The target is a DUF5655 domain-containing protein: MQEPAGPEDLLRGFPDSLAIYREVKQAVDEIGEASVRTAKSQVAFRRRRGFAYVWRPGQYVASDVPLVLSLALPHEIHSERFKEVVHPSPGAWMHHLELRGPRGVDEEVRGWLAEAWAAAG

The starting design was a 64-residue minibinder: MPDLSDPDKPITERDLYFAMSPMQGAGDPEAADIFDALYEKHGEEATYAFLRDLYAELEELAAR

Structure prediction before any mutation:
């Protein structure tokens, strides 16, 4: 795949995914300054380091999940909402949240985004 | 850790969560680019073989 021009190019043709991405982007914008980096596999929200990532599992495997929000924190958050929590290194806990609509980006998720944003600066 | 020992076994969503996590957790744009470059150039199988070895290294480091 050619490198996408931006997040909306990466999610082109997937309107449910785009709607969720836009809600996440709005939530991040309301929290504080962050840059956006678009890779072939995902969109990264960044300060000095990436703190939140959105991606489509359907790009790689058969999946009906429109978008995953992955949150980087220096500690584990305990919630049944996370499909998977992975600890790849001592200072990094990745929390993977499956989102099926823009309403999934609620106050709890906004709080987690704020925590990840604060930890990344 | 995902089971990447059988190259004919289909990748699952859980495998993806584990494959994505080290690069995301590093927070380094170059690390994310490395995953994309490996996947694009070498395909699914070779990328996961490389990540399997990397995961073993990262898990050892995380246990310290």
């Amino acid at each position: 795949m050619q490198e996408p021009a931006g997040p909306e190019d990466l999610l082109r043709g997937f309107p449910d995914s785009l709607a969720i991405y836009r809600e996440v982007k709005q939530a991040v914008d309301e929290i504080g300054e962050a840059s956006v980096r678009t890779a072939k596999s995902q969109v990264a929200f960044r300060r000095r380091r990436g703190f939140a990532y959105v991606w489509r599992p359907g790009q790689y495997v058969a999946s009906d999940v429109p978008l995953v929000l992955s949150l980087a924190l220096p500690h584990e958050i305990h919630s049944e909402r996370f499909k998977e929590v992975v600890h790849p290194s001592p200072g990094a806990w990745m929390h993977h949240l499956e989102l099926r609509g823009p309403r999934g980006v609620d106050e709890e998720v906004r709080g987690w985004l704020a925590e990840a944003w604060a930890a990344a600066g | 850790m995902p089971d990447l020992s059988d190259p004919d076994k289909p990748i699952t969503e859980r495998d993806l969560y584990f494959a994505m996590s080290p690069m995301q957790g590093a927070g380094d744009p170059e690390a994310a680019d490395i995953f994309d470059a490996l996947y694009e150039k070498h395909g699914e199988e070779a990328t996961y073989a490389f990540l399997r070895d990397l995961y073993a290294e990262l898990e050892e480091l995380a246990a310290r």

The site lay mostly on the target's strands, where W55, Y53, V86 and M94 offered a hydrophobic surface alongside polar Q42, H96 and E98. The binder's first helix covered this surface, while its second reached the target's R37, K40, S41 and Y60. All structures and binding effects described here were computed, not measured.

## Step 1: L16M/S21N

L16M/S21N, both in the first helix, reduced predicted binding. L16 had nestled against the target's W55, P57, Y60 and V61, while S21 touched V86 and M94 and hydrogen-bonded to H96. Asparagine may have been too large for serine's place, but the variant could not be positioned reliably, and either swap could be responsible.

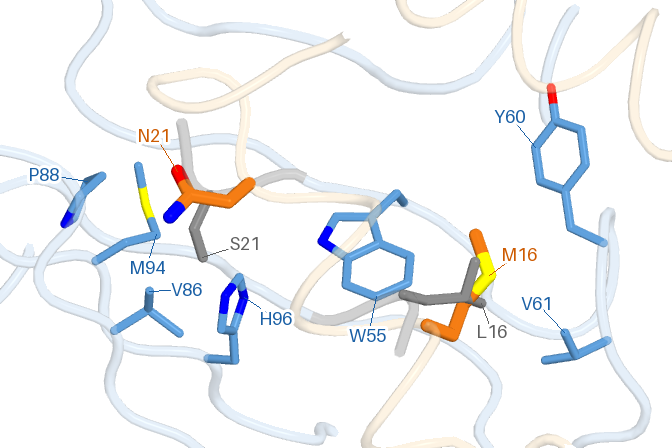
L16M/S21N, with old side chains in gray, new ones in orange and target residues, including W55, Y60 and H96, in blue. In every panel, a dashed line is a polar contact in that particular model; only those that persist from model to model count as bonds in the text.

## Step 2: Y39M/E45K

With Y39M/E45K, predicted binding improved, and both swaps were kept. Methionine preserved the second helix's contact with target Y60, while loop position 45 had no stable partner before or after. Elsewhere, the binder gained backbone hydrogen bonds to the target's R46 and R49. Neither swap can be credited alone.

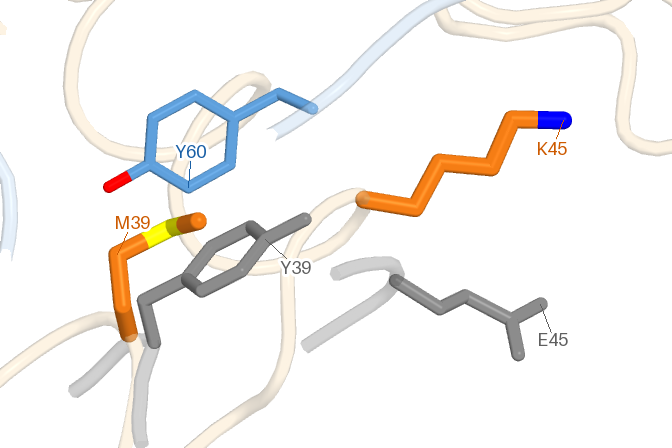
Y39M/E45K, shown with target Y60.

## Step 3: G25A

G25A reduced predicted binding. This first-helix position kept its backbone hydrogen bond to target R49, and the added methyl group met M94, but the binder's backbone bonds to target H96 and R46 disappeared. Even a small side chain may have nudged the helix out of place.

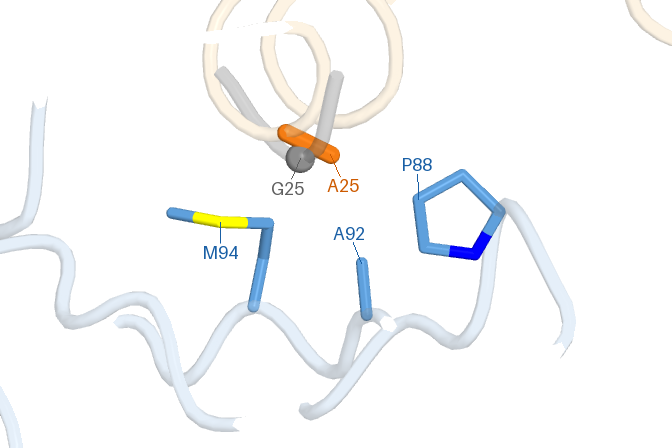
G25A near the target's P88, A92 and M94.

## Step 4: T12F/E59M

Predicted binding was sharply reduced by T12F/E59M. Loop residue T12 had only grazed target V61, as had third-helix E59 the target's P88. No dependable complex emerged, and those faint contacts do not explain the loss.

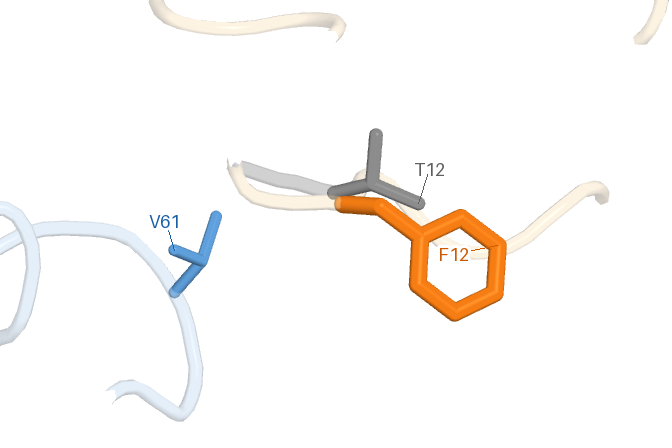
T12F beside target V61.

## Step 5: L16V/D33Y

L16V/D33Y greatly reduced predicted binding. The shorter valine no longer reached target P57. In the second helix, tyrosine traded D33's salt bridge with target R37 for contacts with T38 and A39. Losing that charge pair is a plausible cost, though it was not tested separately.

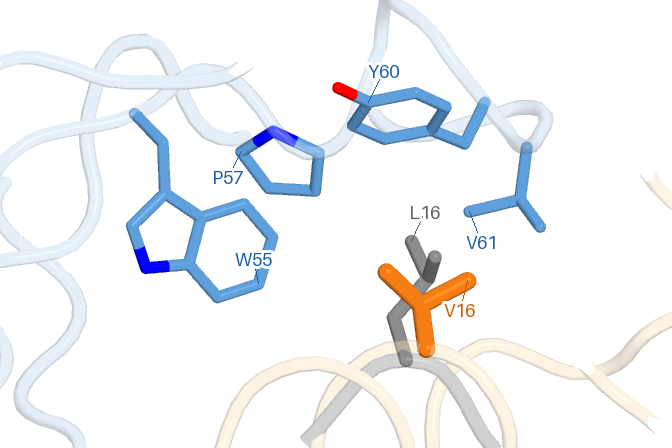
L16V among the target's W55, P57, Y60 and V61.

## Step 6: P22V/A32G

After P22V/A32G, predicted binding was reduced. Valine, like proline, only skimmed target P88, while glycine gave up A32's packing against target Q42. Glycine's flexibility may also have destabilized the second helix.

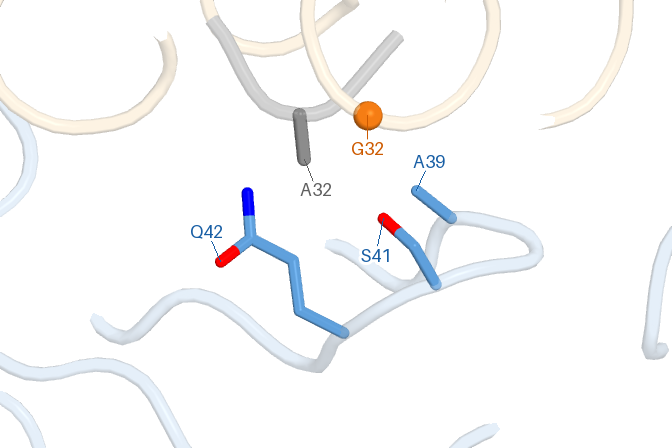
A32G with the target's A39, S41 and Q42.

## Step 7: Y17N/G25M

Y17N/G25M left predicted binding much reduced, with no clear placement for the binder. Y17 had lain against the target's W55, V68, K83, E84 and H96 and hydrogen-bonded to E98. Asparagine probably could not fill that space, while methionine added bulk where even alanine had been unfavorable.

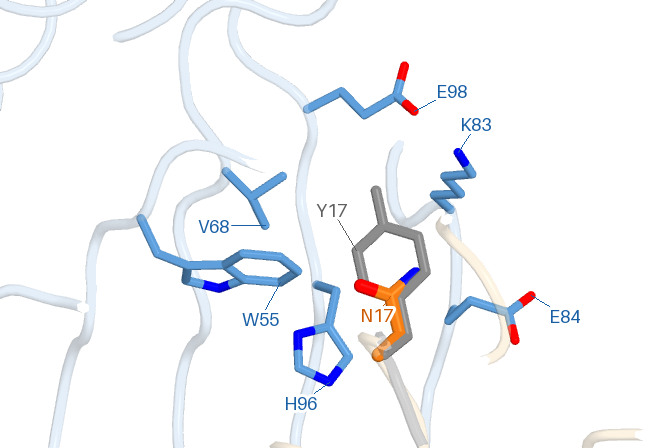
Y17N amid target residues including W55, H96 and E98.

## Step 8: E13R/S21N

The pair E13R/S21N strongly reduced predicted binding. First-helix E13 had hydrogen-bonded to target S63 but sat near the negative E98, so a positive charge might have seemed suitable. The variant's position was uncertain, however, and S21N, present in a second losing pair, may have disrupted the bond to target H96.

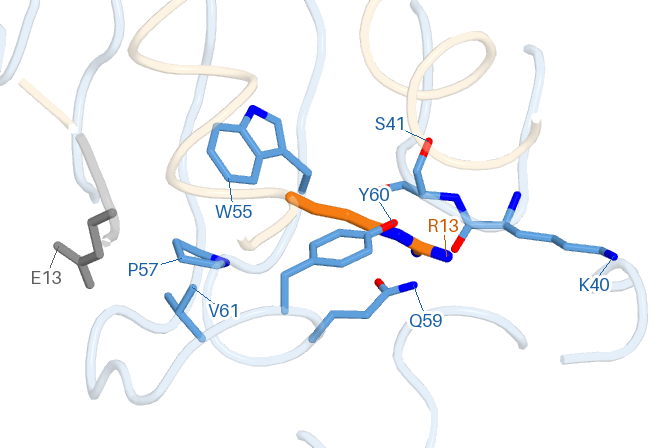
E13R laid onto the earlier design's pose, near the target's W55, P57, Y60 and V61.

## Step 9: Q24I

On its own, Q24I greatly reduced predicted binding. Isoleucine still rested against the target's Y53 and M94, but this first-helix position lost its hydrogen bond to Q42 and its backbone bond to Y53. Hydrophobic contact apparently could not replace glutamine's polar interactions.

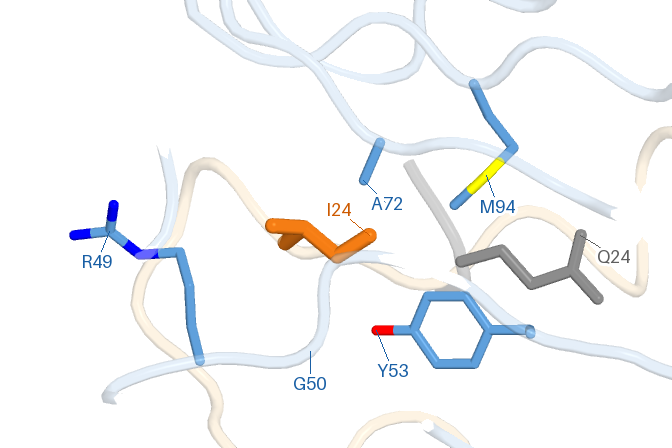
Q24I, with the old binder laid onto the new pose, near the target's R49, Y53 and M94.

## Step 10: A26S/E59L

A26S/E59L improved predicted binding and gave the best design so far. At the end of the first helix, serine lacked alanine's backbone bond to target R49. Position 59 went from brushing target P88 to brushing H87. These contacts do not account for the gain.

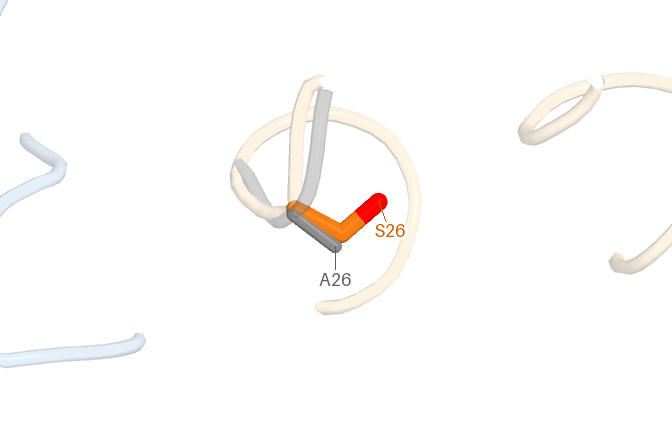
A26S, with no target residue close enough to be drawn.

## Step 11: E13K/F18Y

Predicted binding was heavily reduced with E13K/F18Y, and the complex could not be modelled with confidence. E13 had contacted the target's V61 and S63, and F18 its E84 and V86. Reversing the charge at 13 or adding a hydroxyl to the ring at 18 could each have disturbed the first helix's fit.

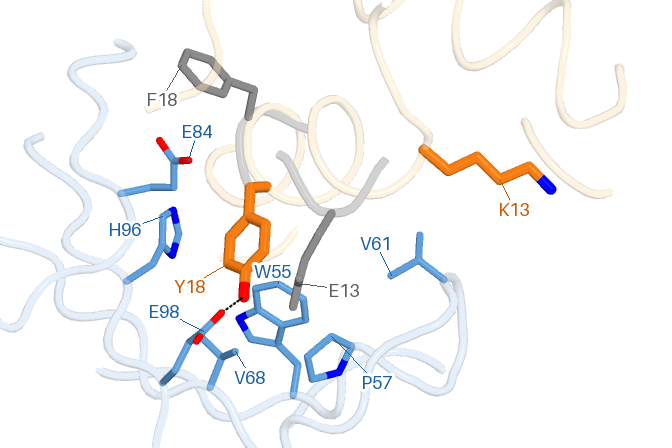
E13K/F18Y with target residues including V61, E84 and E98.

## Step 12: M20H

M20H reduced predicted binding by a wide margin. Both side chains met target W55, but the binder lost backbone bonds to the target's H96 and R46 while forming others. A rigid, polar ring probably suited the tryptophan surface less well than flexible, hydrophobic methionine.

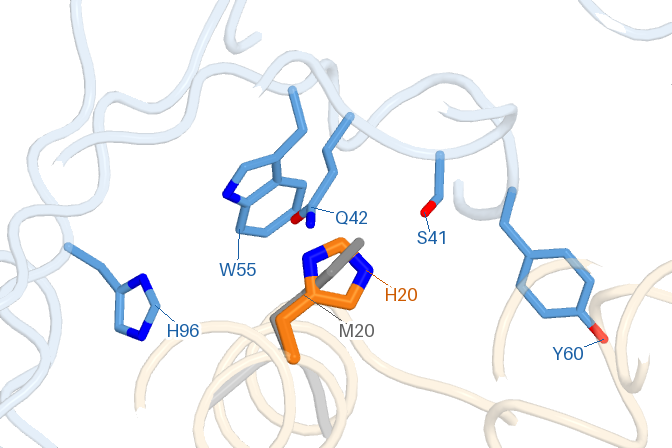
M20H near the target's Q42, W55 and Y60.

## Step 13: Q24F/A31I

With Q24F/A31I, predicted binding was sharply reduced. No reliable arrangement was found, but phenylalanine cannot supply Q24's side-chain hydrogen bond to target Q42. Second-helix A31 had lightly touched target Y53, which Q24 also contacted, so enlarging both may have crowded that spot.

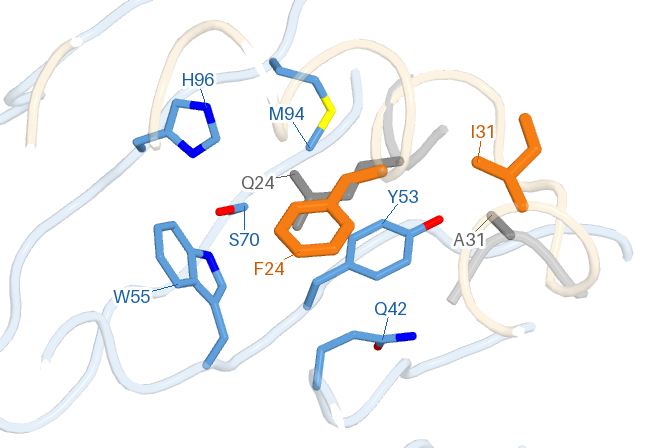
Q24F/A31I with the target's Q42, Y53, W55 and M94.

## Step 14: L16Y/E40D

L16Y/E40D left predicted binding essentially unchanged and was not kept. Tyrosine retained the target's W55, Y60 and V61, though not P57, and aspartate preserved the second helix's salt bridge to target K40. Contact with P57 thus looked dispensable, making it a weaker explanation for step 5.

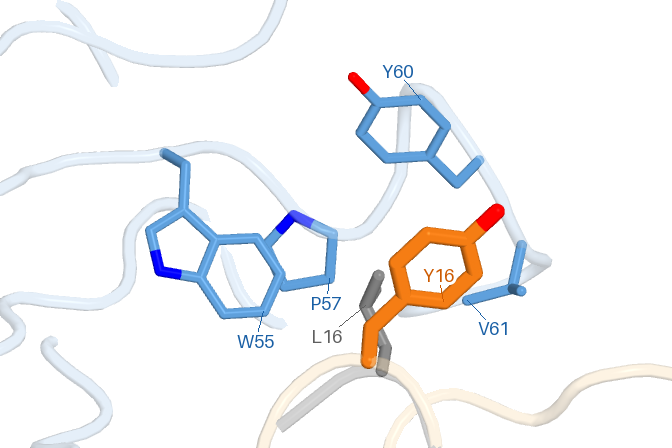
L16Y among the target's W55, P57, Y60 and V61.

## Step 15: G25F

G25F greatly reduced predicted binding and left the binder without a convincing placement. Glycine had sat just within reach of the target's R49, P88, A92 and M94. Together with the alanine and methionine variants, this suggests there was little room for a side chain.

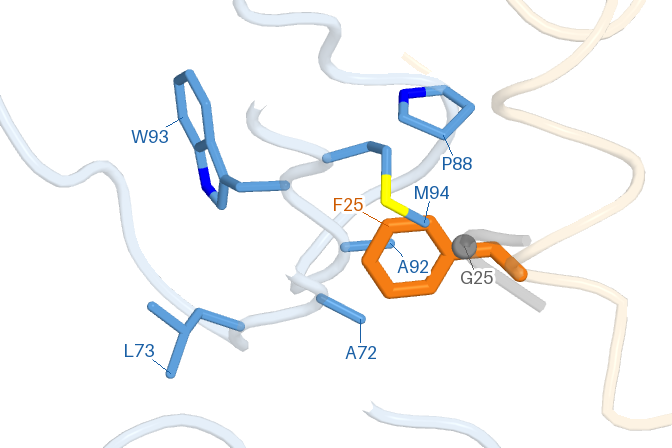
G25F near target residues including P88, A92 and M94.

## Step 16: P22F

P22F greatly improved predicted binding and was carried forward. Proline had only skimmed target P88, whereas phenylalanine packed against it. Binder E13 also gained a salt bridge to target K83, while losing its bond to S63. Aromatic rings pair well with proline, which may explain the gain. Removing proline could also have steadied the first helix, although valine, paired with A32G, had brought no benefit.

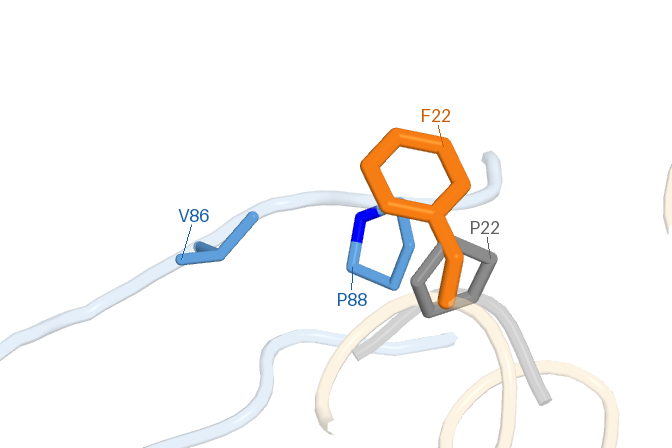
P22F beside the target's V86 and P88.

## Step 17: F22Y/P29E

Predicted binding was much reduced by F22Y/P29E. Tyrosine made only glancing contact with target P88, while glutamate added salt bridges to the target's R37 and R46, which P29 had already touched. The new charge pairs may have been outweighed by poorer packing at 22, or by losing a proline suited to the start of the second helix.

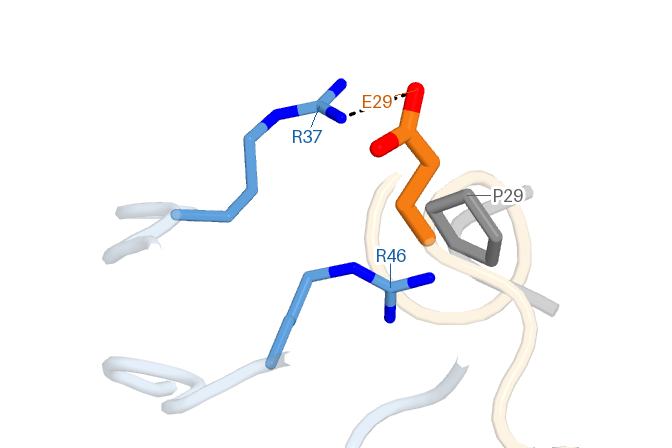
P29E with the target's R37 and R46.

## Step 18: D36A/E44R

D36A/E44R strongly reduced predicted binding. Alanine still touched target K40 but lost D36's hydrogen bonds to the K40 and S41 backbone and the S41 side chain. Loop position 44, previously near target M1, gained a hydrogen bond and packing with Y60. That apparently did not compensate for loosening the second helix's hold.

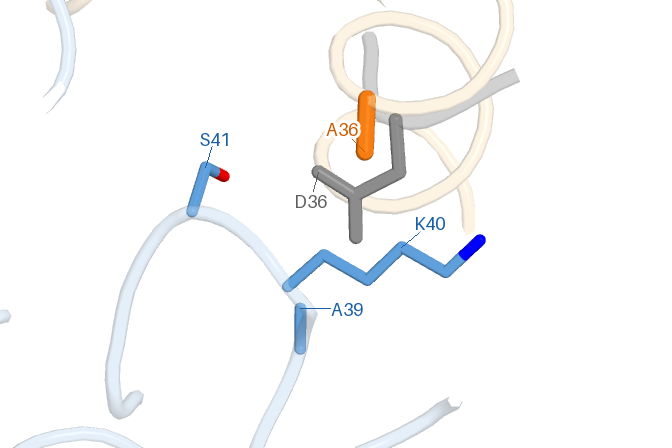
D36A beside the target's A39, K40 and S41.

## What this target wants

The best design overall carried P22F/A26S/Y39M/E45K/E59L, and its predicted binding was greatly improved over the start: MPDLSDPDKPITERDLYFAMSFMQGSGDPEAADIFDALMEKHGEKATYAFLRDLYAELLELAAR

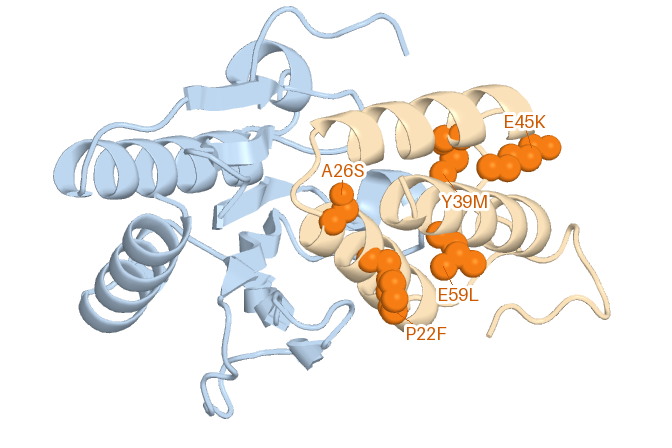
The final complex, with the target in pale blue, the binder in pale orange and side chains that differ from the start as orange spheres.

The predictions favor a first helix that combines hydrophobic packing with well-placed hydrogen bonds. Single swaps gave the clearest evidence: phenylalanine at binder position 22 against target P88, methionine at 20 against W55, glutamine at 24 bonding to Q42, and glycine at 25, where space appears tight.

Paired swaps suggest, less firmly, keeping the binder's Y17 and S21 against the target's E98 and H96, and a large hydrophobic or aromatic residue at 16. They also favor acidic side chains at binder positions 13, 33 and 36, facing the target's K83, R37 and K40–S41 loop respectively.

The predictions argue against adding bulk at 25, putting a polar ring at 20 or making 24 hydrophobic, and tentatively against a positive charge at 13. New salt bridges alone were no guarantee of better predicted binding, and the largest gain came with a nonpolar ring placed where the binder had hardly reached the target.